User: An exposed methionine sits beside a pair of aspartates on a helix of my target, an ORC1/DEAH AAA+ ATPase domain-containing protein from Chitinophaga. What does this site want from a 90-residue minibinder?

Target: MKPKKIAPQPWAMAETIVFNTLVAYFRDAQYYGNVFAVTGNAGCGKTFAAKWFAGENKSVYHLECAEYWNRKTFLEKLLLAIGEQQPGGNVAEMMDATVDALFQRETPLLIIDEADKLSDQVLYFFISFYNLLKGHCGIILMATPHLAQRIERGRRLKRKGYAEIFSRIGRRFIPLSAVSKKELAAICNANSISDEETITTVYHECEGDLRRVEREIHKRRRKNLQQQNN

Starting binder: MSFSSFSSEEIQRFQEAAQKRWEENPDGLSPEYREAAIAIAEVLVDQFSDRPKVSRRARRLLDILKKVKDAEEFFVVLLVLLSKLQKAAR

In silico complex, binder last:
């Protein structure tokens, strides 16, 4: 007889304005080889939408950036995301390999997530990738609004590279909205929480951060399981 | 007379020299070096004109190289072009 321990239910996500907006830009970028930069607060659903889209569409490569990557590390991680088993060589060799691999795809898309974590030297590679891949490979930069502030400041101070980056992304950042209360209610409903008082509490406490919403939902599921077992 | 083709090894030596120059002065690109590097790149790209796929991609890189003003961008594009041609010469 198995123990009466019930595993937590999988987290489920409802379609939000952020999700639908991102999917529309991902499709546009993939189909036309367009380049966009999107900004949204941490937890707004950017990474979920990117992972979902990359899993549902061929030739879509999602790279989650980390701090302290140098140029070589960035290229190694990118080649691994594209499916290269043993990335190696110098920076130029890896860039050439990346470009060659992407030109072998019909409608490739690079989703560069957490782009605000990249150093200026690595972010500068965006200019090089744009020049080498323009018209063939779509590129989406995803970041918090700090990236937009950083690039705007660098442009005003006339720092090297910032005007070029801004030009390549179409001279604007696409802001993503916060999750509405209606959308949060839909997410809660999808996770078997329909009590309006609970939804209102989660909405106010989580402040649009879907990771906090997920934690609150798991916490309440765990509490309900304990009450059943007692 | 055989002025002809640069070998894979000769292209690699130029690539290595360009890499070293860039590493020693990342922001430096004299007009004299820029002009000489583009001239060499033109000769190298012409050497592959009988191989359409290589030539088309190499010509695109050469066109980009001629338009780039920034030193760091110039060296990145130059080194990518040379890597492609060095592989093609093997």
């Amino acid at each position: 007889m198995k123990p009466k321990k019930i595993a937590p239910q999988p987290w489920a996500m409802a379609e939000t304005i952020v999700f639908n907006t991102l999917v529309a830009y991902f499709r546009d970028a993939q189909y036309y080889g367009n380049v966009f930069a999107v900004t949204g607060n941490a937890g707004c659903g950017k990474t979920f939408a990117a992972k979902w889209f990359a899993g549902e569409n061929k030739s879509v490569y999602h790279l989650e950036c980390a701090e302290y990557w140098n140029r070589k590390t960035f290229l190694e991680k990118l080649l691994l995301a594209i499916g290269e088993q043993q990335p190696g060589g110098n920076v130029a060799e890896m860039m050439d390999a990346t470009v060659d691999a992407l030109f072998q795809r019909e409608t490739p898309l690079l989703i560069i997530d957490e782009a605000d974590k990249l150093s200026d030297q690595v972010l500068y590679f965006f200019i090089s990738f744009y020049n080498l891949l323009k018209g063939h490979c779509g590129i989406i930069l995803m970041a918090t609004p700090h990236l937009a502030q950083r690039i705007e400041r660098g442009r005003r101070l006339k720092r090297k590279g910032y005007a070029e980056i801004f030009s390549r992304i179409g001279r604007r950042f696409i802001p993503l909205s916060a999750v509405s209360k209606k959308e949060l209610a839909a997410i809660c409903n999808a996770n078997s929480i329909s009590d309006e008082e609970t939804i209102t509490t989660v909405y106010h406490e989580c402040e649009g951060d879907l990771r906090r919403v997920e934690r609150e939902i798991h916490k309440r599921r765990r509490k309900n399981l304990q009450q059943q077992n007692n | 007379m055989s002025f002809s083709s640069f070998s894979s090894e000769e292209i690699q030596r130029f690539q290595e020299a360009a890499q070293k120059r860039w590493e020693e002065n990342p922001d430096g690109l004299s007009p004299e070096y820029r002009e000489a590097a583009i001239a060499i790149a033109e000769v190298l790209v012409d050497q592959f004109s009988d191989r359409p796929k290589v030539s088309r991609r190499a010509r695109r890189l050469l066109d980009i190289l001629k338009k780039v003003k920034d030193a760091e961008e110039f060296f990145v594009v130059l080194l990518v072009l040379l890597s492609k041609l060095q592989k093609a010469a093997r």

Model: Every structure and every effect on binding here is predicted by computation, not measured. Swapped residues belong to the binder, and the partners they touch belong to the target.

User: What happens with proline in place of Glu73, which rests against Tyr124 and Ile127 from binder helix 4?

Model: The modelled interface deteriorates, and the mutant has no reliable placement. Proline probably disturbs the helix.

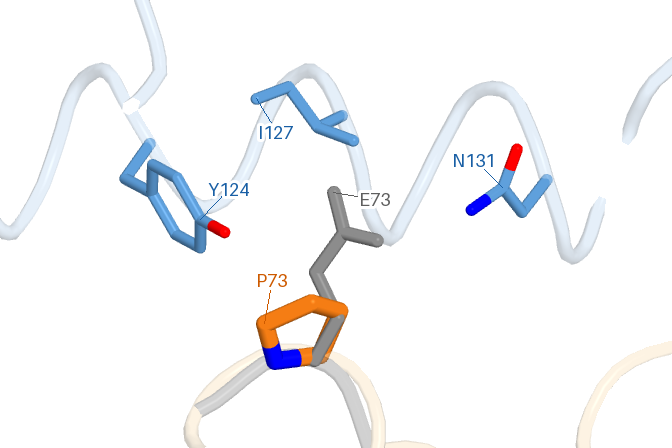
Proline in place of Glu73, overlaid on the earlier pose near Tyr124 and Ile127, with the old side chain gray, the new orange and target residues blue. Each close-up shows one of several predicted models, with close polar atoms joined by dashes; the text follows the consensus of the predictions, so the two can differ.

User: And arginine in place of Glu73, with methionine in place of Lys84, which forms salt bridges from helix 4 to Asp96 and Asp100?

Model: Again the modelled interface deteriorates, leaving the pose uncertain. Either the reversed charge or the removed bridges could be responsible.

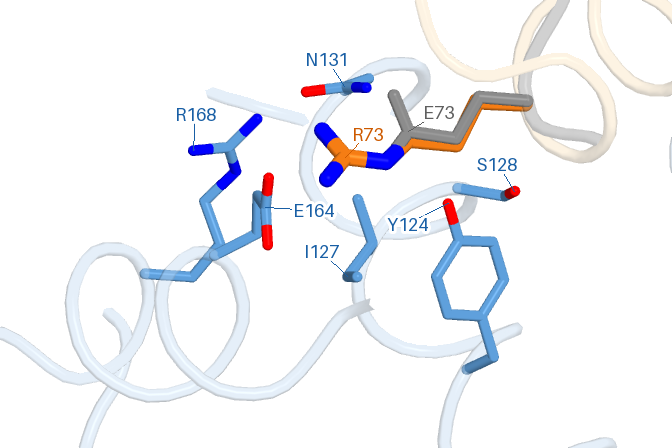
Arginine in place of Glu73, overlaid on the earlier pose near Tyr124 and Arg168.

User: What about threonine in place of Glu73, isoleucine in place of Val80 and aspartate in place of Ser83? Val80 leans on Asp96, while Ser83 grazes Ala92, Glu93 and Asp96.

Model: The modelled interface deteriorates, with no dependable pose. The target's acids may repel the new aspartate, though no swap is isolated.

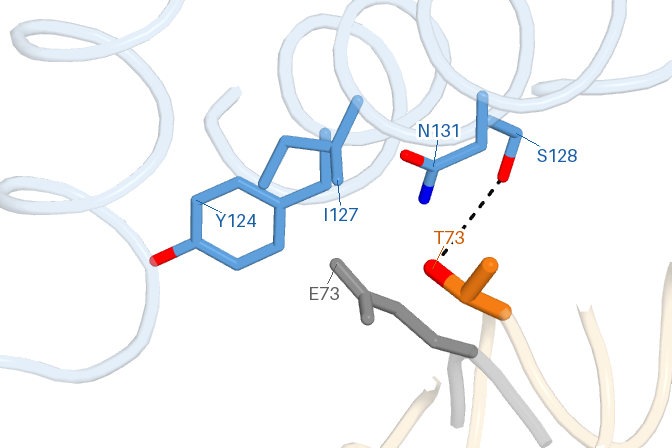
Threonine in place of Glu73, near Tyr124 and Ile127.

User: How does isoleucine in place of Val76 fare? This helix 4 valine only brushes Met95, Phe125 and Ser128.

Model: The modelled interface improves, making this the current lead. Ile76 settles against Met95, suggesting that its extra carbon fills a hydrophobic gap, although binder Glu73 loses its packing.

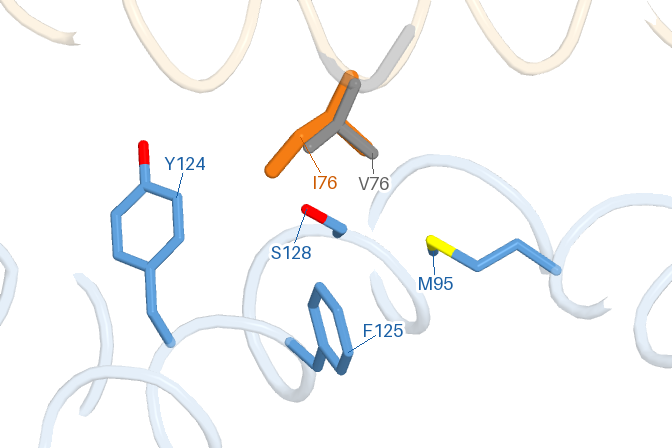
Isoleucine in place of Val76, near Met95 and Phe125.

User: On helix 1, what about glutamate in place of Gln12, which has no lasting contact, and serine in place of Gln15, which skims Asn90 and Ala92?

Model: Both carry forward, because the modelled interface improves. Neither new residue steadily touches the target, so contacts don't explain the gain.

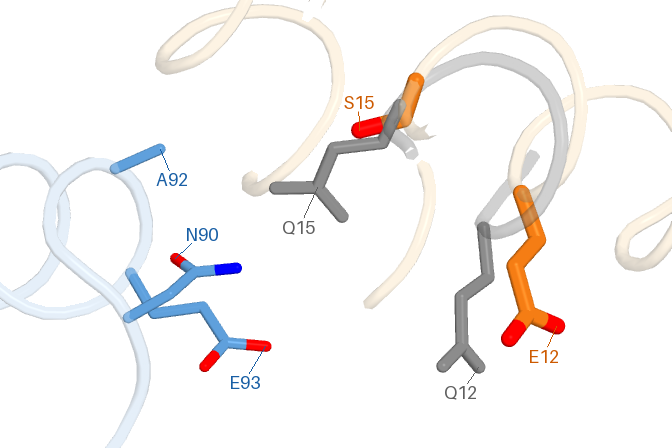
Serine in place of Gln15 and glutamate in place of Gln12, with Asn90 and Ala92.

User: Consider alanine in place of Ser8, glutamate in place of Leu61 and alanine in place of Ser83. Ser8 has no steady partner, Leu61 on helix 3 grazes Leu132, and Ser83 now meets Ala92 and Glu93.

Model: The modelled interface improves, and this becomes the current lead. Ala8 stays out of contact, Ala83 meets Glu93, and Glu61 reaches Leu132 despite lying near the like-charged Asp96. Binder Val80 also gains Leu132. Alanine may stabilize the helices, but the credit can't be divided.

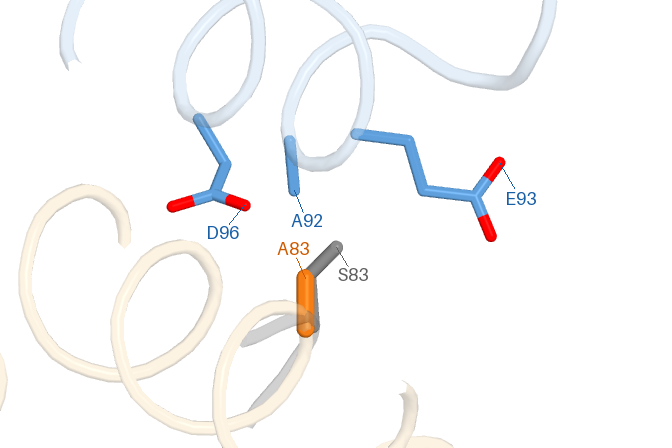
Alanine in place of Ser83, near Ala92 and Glu93.

User: And serine in place of Ala39, on helix 2 away from the target?

Model: The modelled interface holds about level, presumably because serine makes no contact either. Ala39 stays.

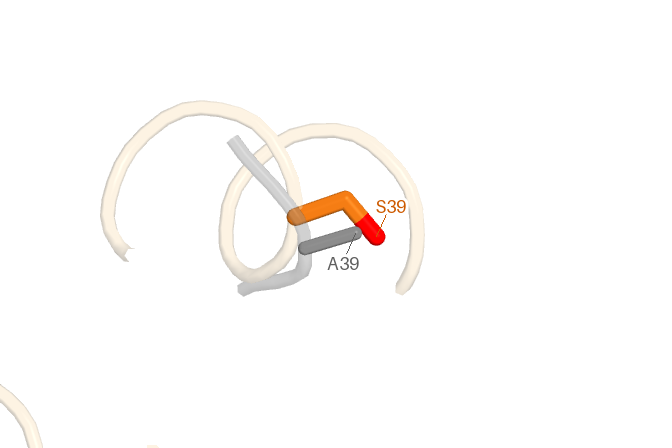
Serine in place of Ala39, with no target residue nearby.

User: What of histidine in place of Ile76, glycine in place of Lys84 and arginine in place of Lys87? Ile76 touches Met95 and Phe125, and both lysines pair with Asp96 and Asp100.

Model: This mutant's modelled interface deteriorates. His76 keeps those partners and hydrogen-bonds to Ser128, and Arg87 keeps its bridges, but Gly84 hardly reaches Asp96. Glycine's missing charge and flexibility may be costly, as may a polar ring on a greasy patch.

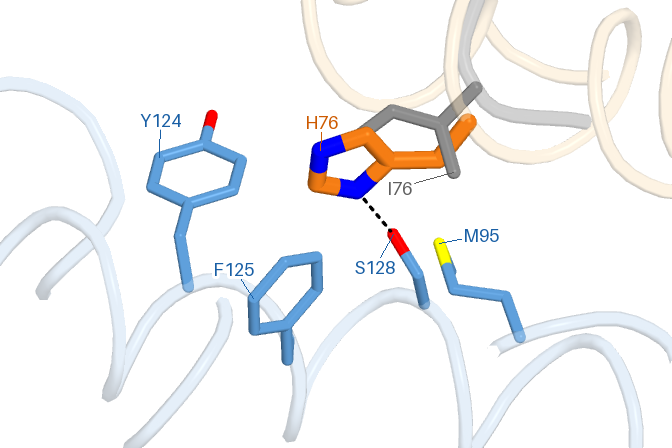
Histidine in place of Ile76, near Met95, Phe125 and Ser128.

User: Take lysine in place of Arg60, valine in place of Ile64 and phenylalanine in place of Leu79. On helix 3, Arg60 lies against Phe103 and hydrogen-bonds to the backbone of Leu132 and Lys134, while Ile64 touches Asn131 and Leu132. Leu79 grazes Ala92.

Model: The modelled interface deteriorates sharply. Lys60 holds no steady contact, Val64 keeps only Asn131, and Phe79 gains nothing. Shorter side chains plausibly loosen helix 3's hold.

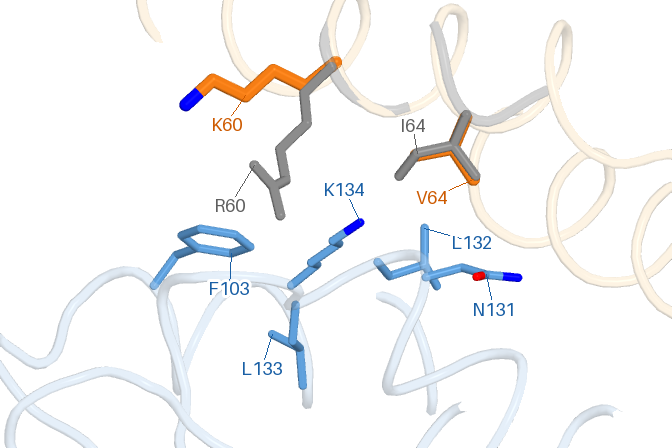
Lysine in place of Arg60 and valine in place of Ile64, near Phe103 and Leu132.

User: And tyrosine in place of Arg57, which bridges from helix 3 to Asp100 and lies along Val99 and Phe103?

Model: The modelled interface is essentially unchanged, so Arg57 stays. Tyrosine retains only Phe103, where aromatic packing perhaps offsets the lost bridge.

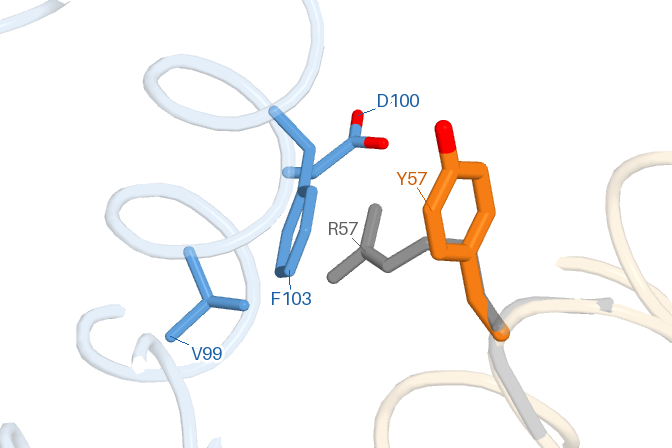
Tyrosine in place of Arg57, near Asp100 and Phe103.

User: What about tyrosine in place of both Ile64 and Glu73, with asparagine in place of Lys84? Ile64 touches Asn131 and Leu132, Glu73 touches Ile127, and Lys84 bridges to Asp96 and Asp100.

Model: The modelled interface deteriorates greatly, and no trustworthy pose emerges. Bulky rings may crowd the surface, and asparagine cannot form salt bridges.

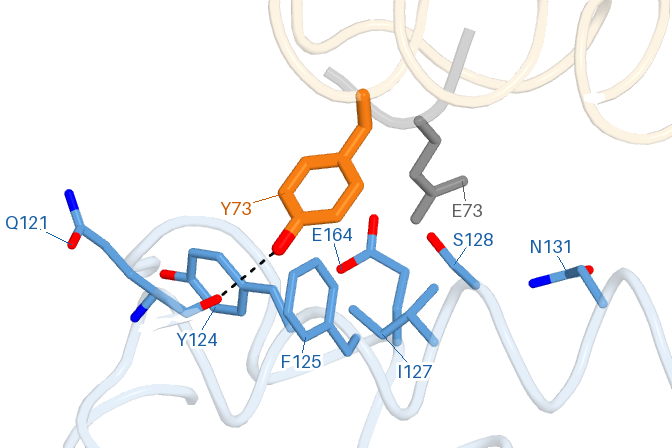
Tyrosine in place of Glu73, near Tyr124, Ile127 and Asn131.

User: And phenylalanine in place of Val80, which nestles against Met95, Asp96 and Leu132?

Model: With this swap alone, the modelled interface deteriorates severely and the placement becomes uncertain. The ring is probably too large for this central space.

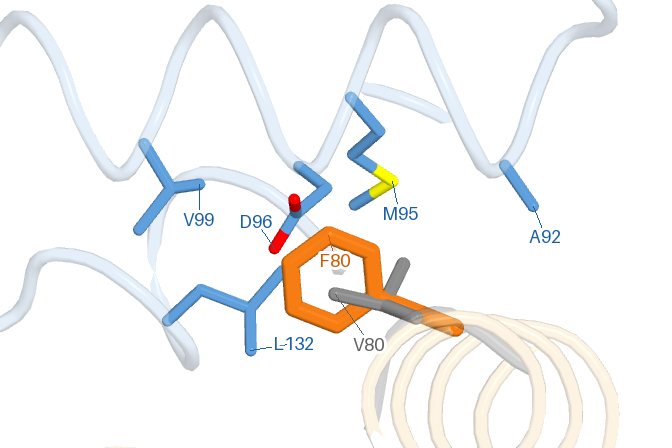
Phenylalanine in place of Val80, near Met95, Asp96 and Leu132.

User: How about lysine in place of Arg60, arginine in place of Glu73 and glutamine in place of Leu79? Their neighbours include Phe103, Ile127 and, faintly, Ala92, respectively.

Model: The modelled interface deteriorates steeply, without a reliable pose to explain why. Lys60 and Arg73 both recur from unfavorable mutants, but neither appears alone.

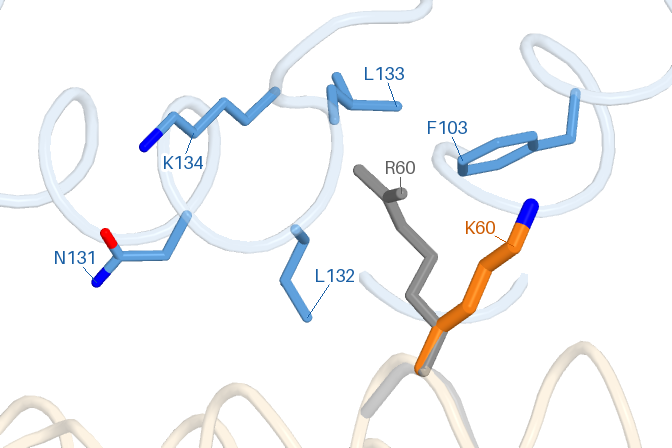
Lysine in place of Arg60, overlaid on the earlier pose near Phe103 and Lys134.

User: What does isoleucine in place of Glu61 do? The glutamate touches Leu132 and sits close to Asp96.

Model: The modelled interface changes little, and Glu61 stays. Ile61 keeps Leu132 without the charge conflict, but binder Val80 loses Leu132 and binder Lys87 loses its Asp96 bridge, so the effects may cancel.

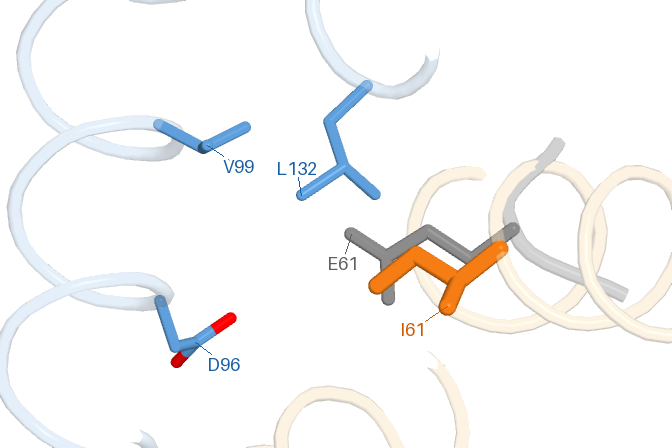
Isoleucine in place of Glu61, near Asp96 and Leu132.

User: Consider leucine in place of both Ser15 and Gln19, which lack steady contacts, and threonine in place of Asp70, a loop residue that hydrogen-bonds to Tyr124 and bridges to Lys160.

Model: The modelled interface improves, giving a new current lead. Leu15 meets Ala92, Leu19 has no steady partner, and Thr70 merely skims Tyr124 and Glu164. Binder Trp22 gains Arg71 and Phe125, so better helix 1 packing may outweigh the lost polar contacts.

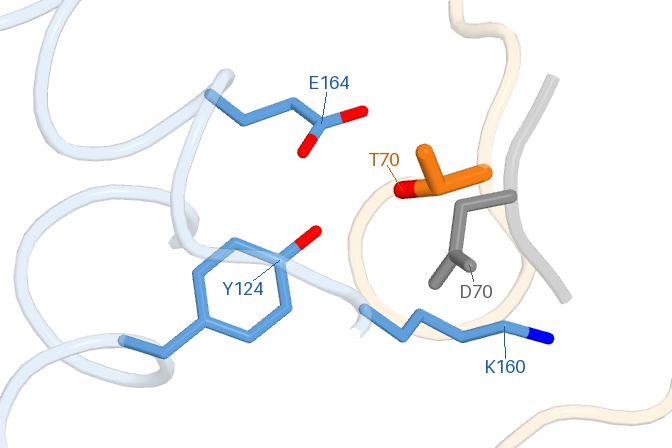
Threonine in place of Asp70, near Tyr124 and Lys160.

User: And asparagine in place of Lys87, which pairs with Asp96 from the end of helix 4?

Model: The modelled interface deteriorates sharply. Asn87 makes no lasting contact, and binder Lys84 shifts from Asp96 to Asp100. This position apparently needs a long, positive side chain.

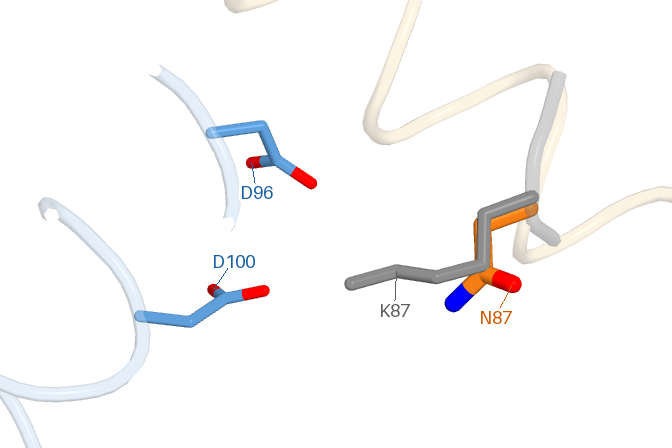
Asparagine in place of Lys87, near Asp96 and Asp100.

User: What about methionine in place of Ile64, which now only brushes Asn131 and Leu132?

Model: The modelled interface improves, and the swap is kept. Met64 fits against both, probably because its longer, flexible chain spans the gap without a ring's bulk.

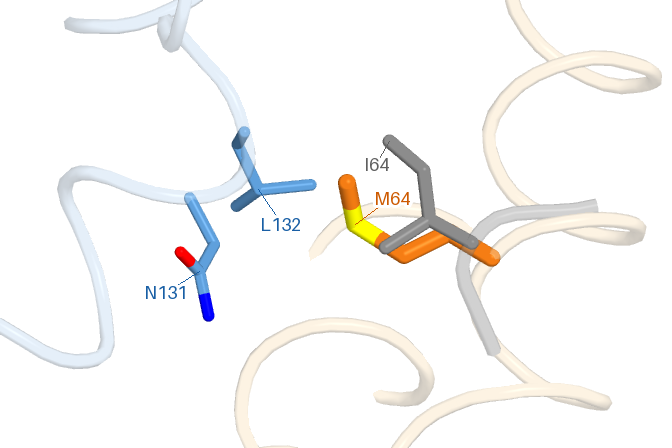
Methionine in place of Ile64, near Asn131 and Leu132.

User: Which design comes out best?

Model: That Met64 mutant, which also carries Ala8, Glu12, Leu15, Leu19, Glu61, Thr70, Ile76 and Ala83. Its interface is confidently predicted and far better than the starting one.

Final binder: MSFSSFSAEEIERFLEAALKRWEENPDGLSPEYREAAIAIAEVLVDQFSDRPKVSRRARRELDMLKKVKTAEEFFIVLLVLLAKLQKAAR

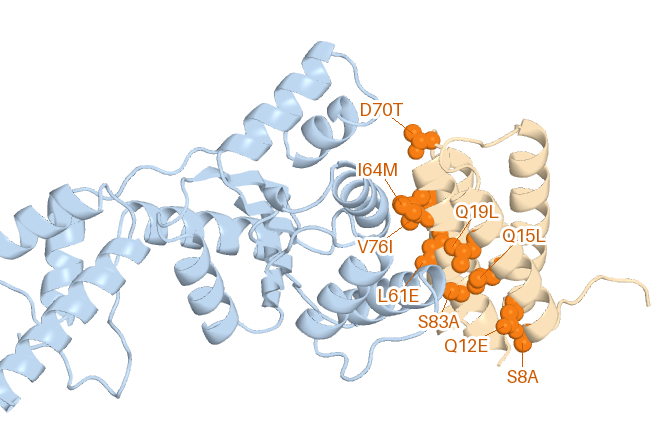
The final complex, with the target pale blue, the binder pale orange and side chains that differ from the start as orange spheres.

User: So what does this target want?

Model: The predictions favor a close-fitting aliphatic face on binder helix 4: isoleucine at 76 against Met95 and Phe125, compact valine at 80 against Met95 and Leu132, and Leu79 and Ala83 alongside. Around it they favor methionine at 64 reaching Asn131 and Leu132, and helix 1 packing through Leu15, Leu19 and Trp22, though those are never tested singly.

The target's Asp96 and Asp100 suit long, positive partners, most clearly Lys87 and probably Lys84, while position 57 tolerates tyrosine. Glutamate at 73, which finally pairs with Arg168 and hydrogen-bonds to Asn131, looks worth keeping, since every mutant replacing it fares worse, though mostly alongside other swaps. The predictions disfavor proline at 73, a large ring at 80 and a short, neutral side chain at 87.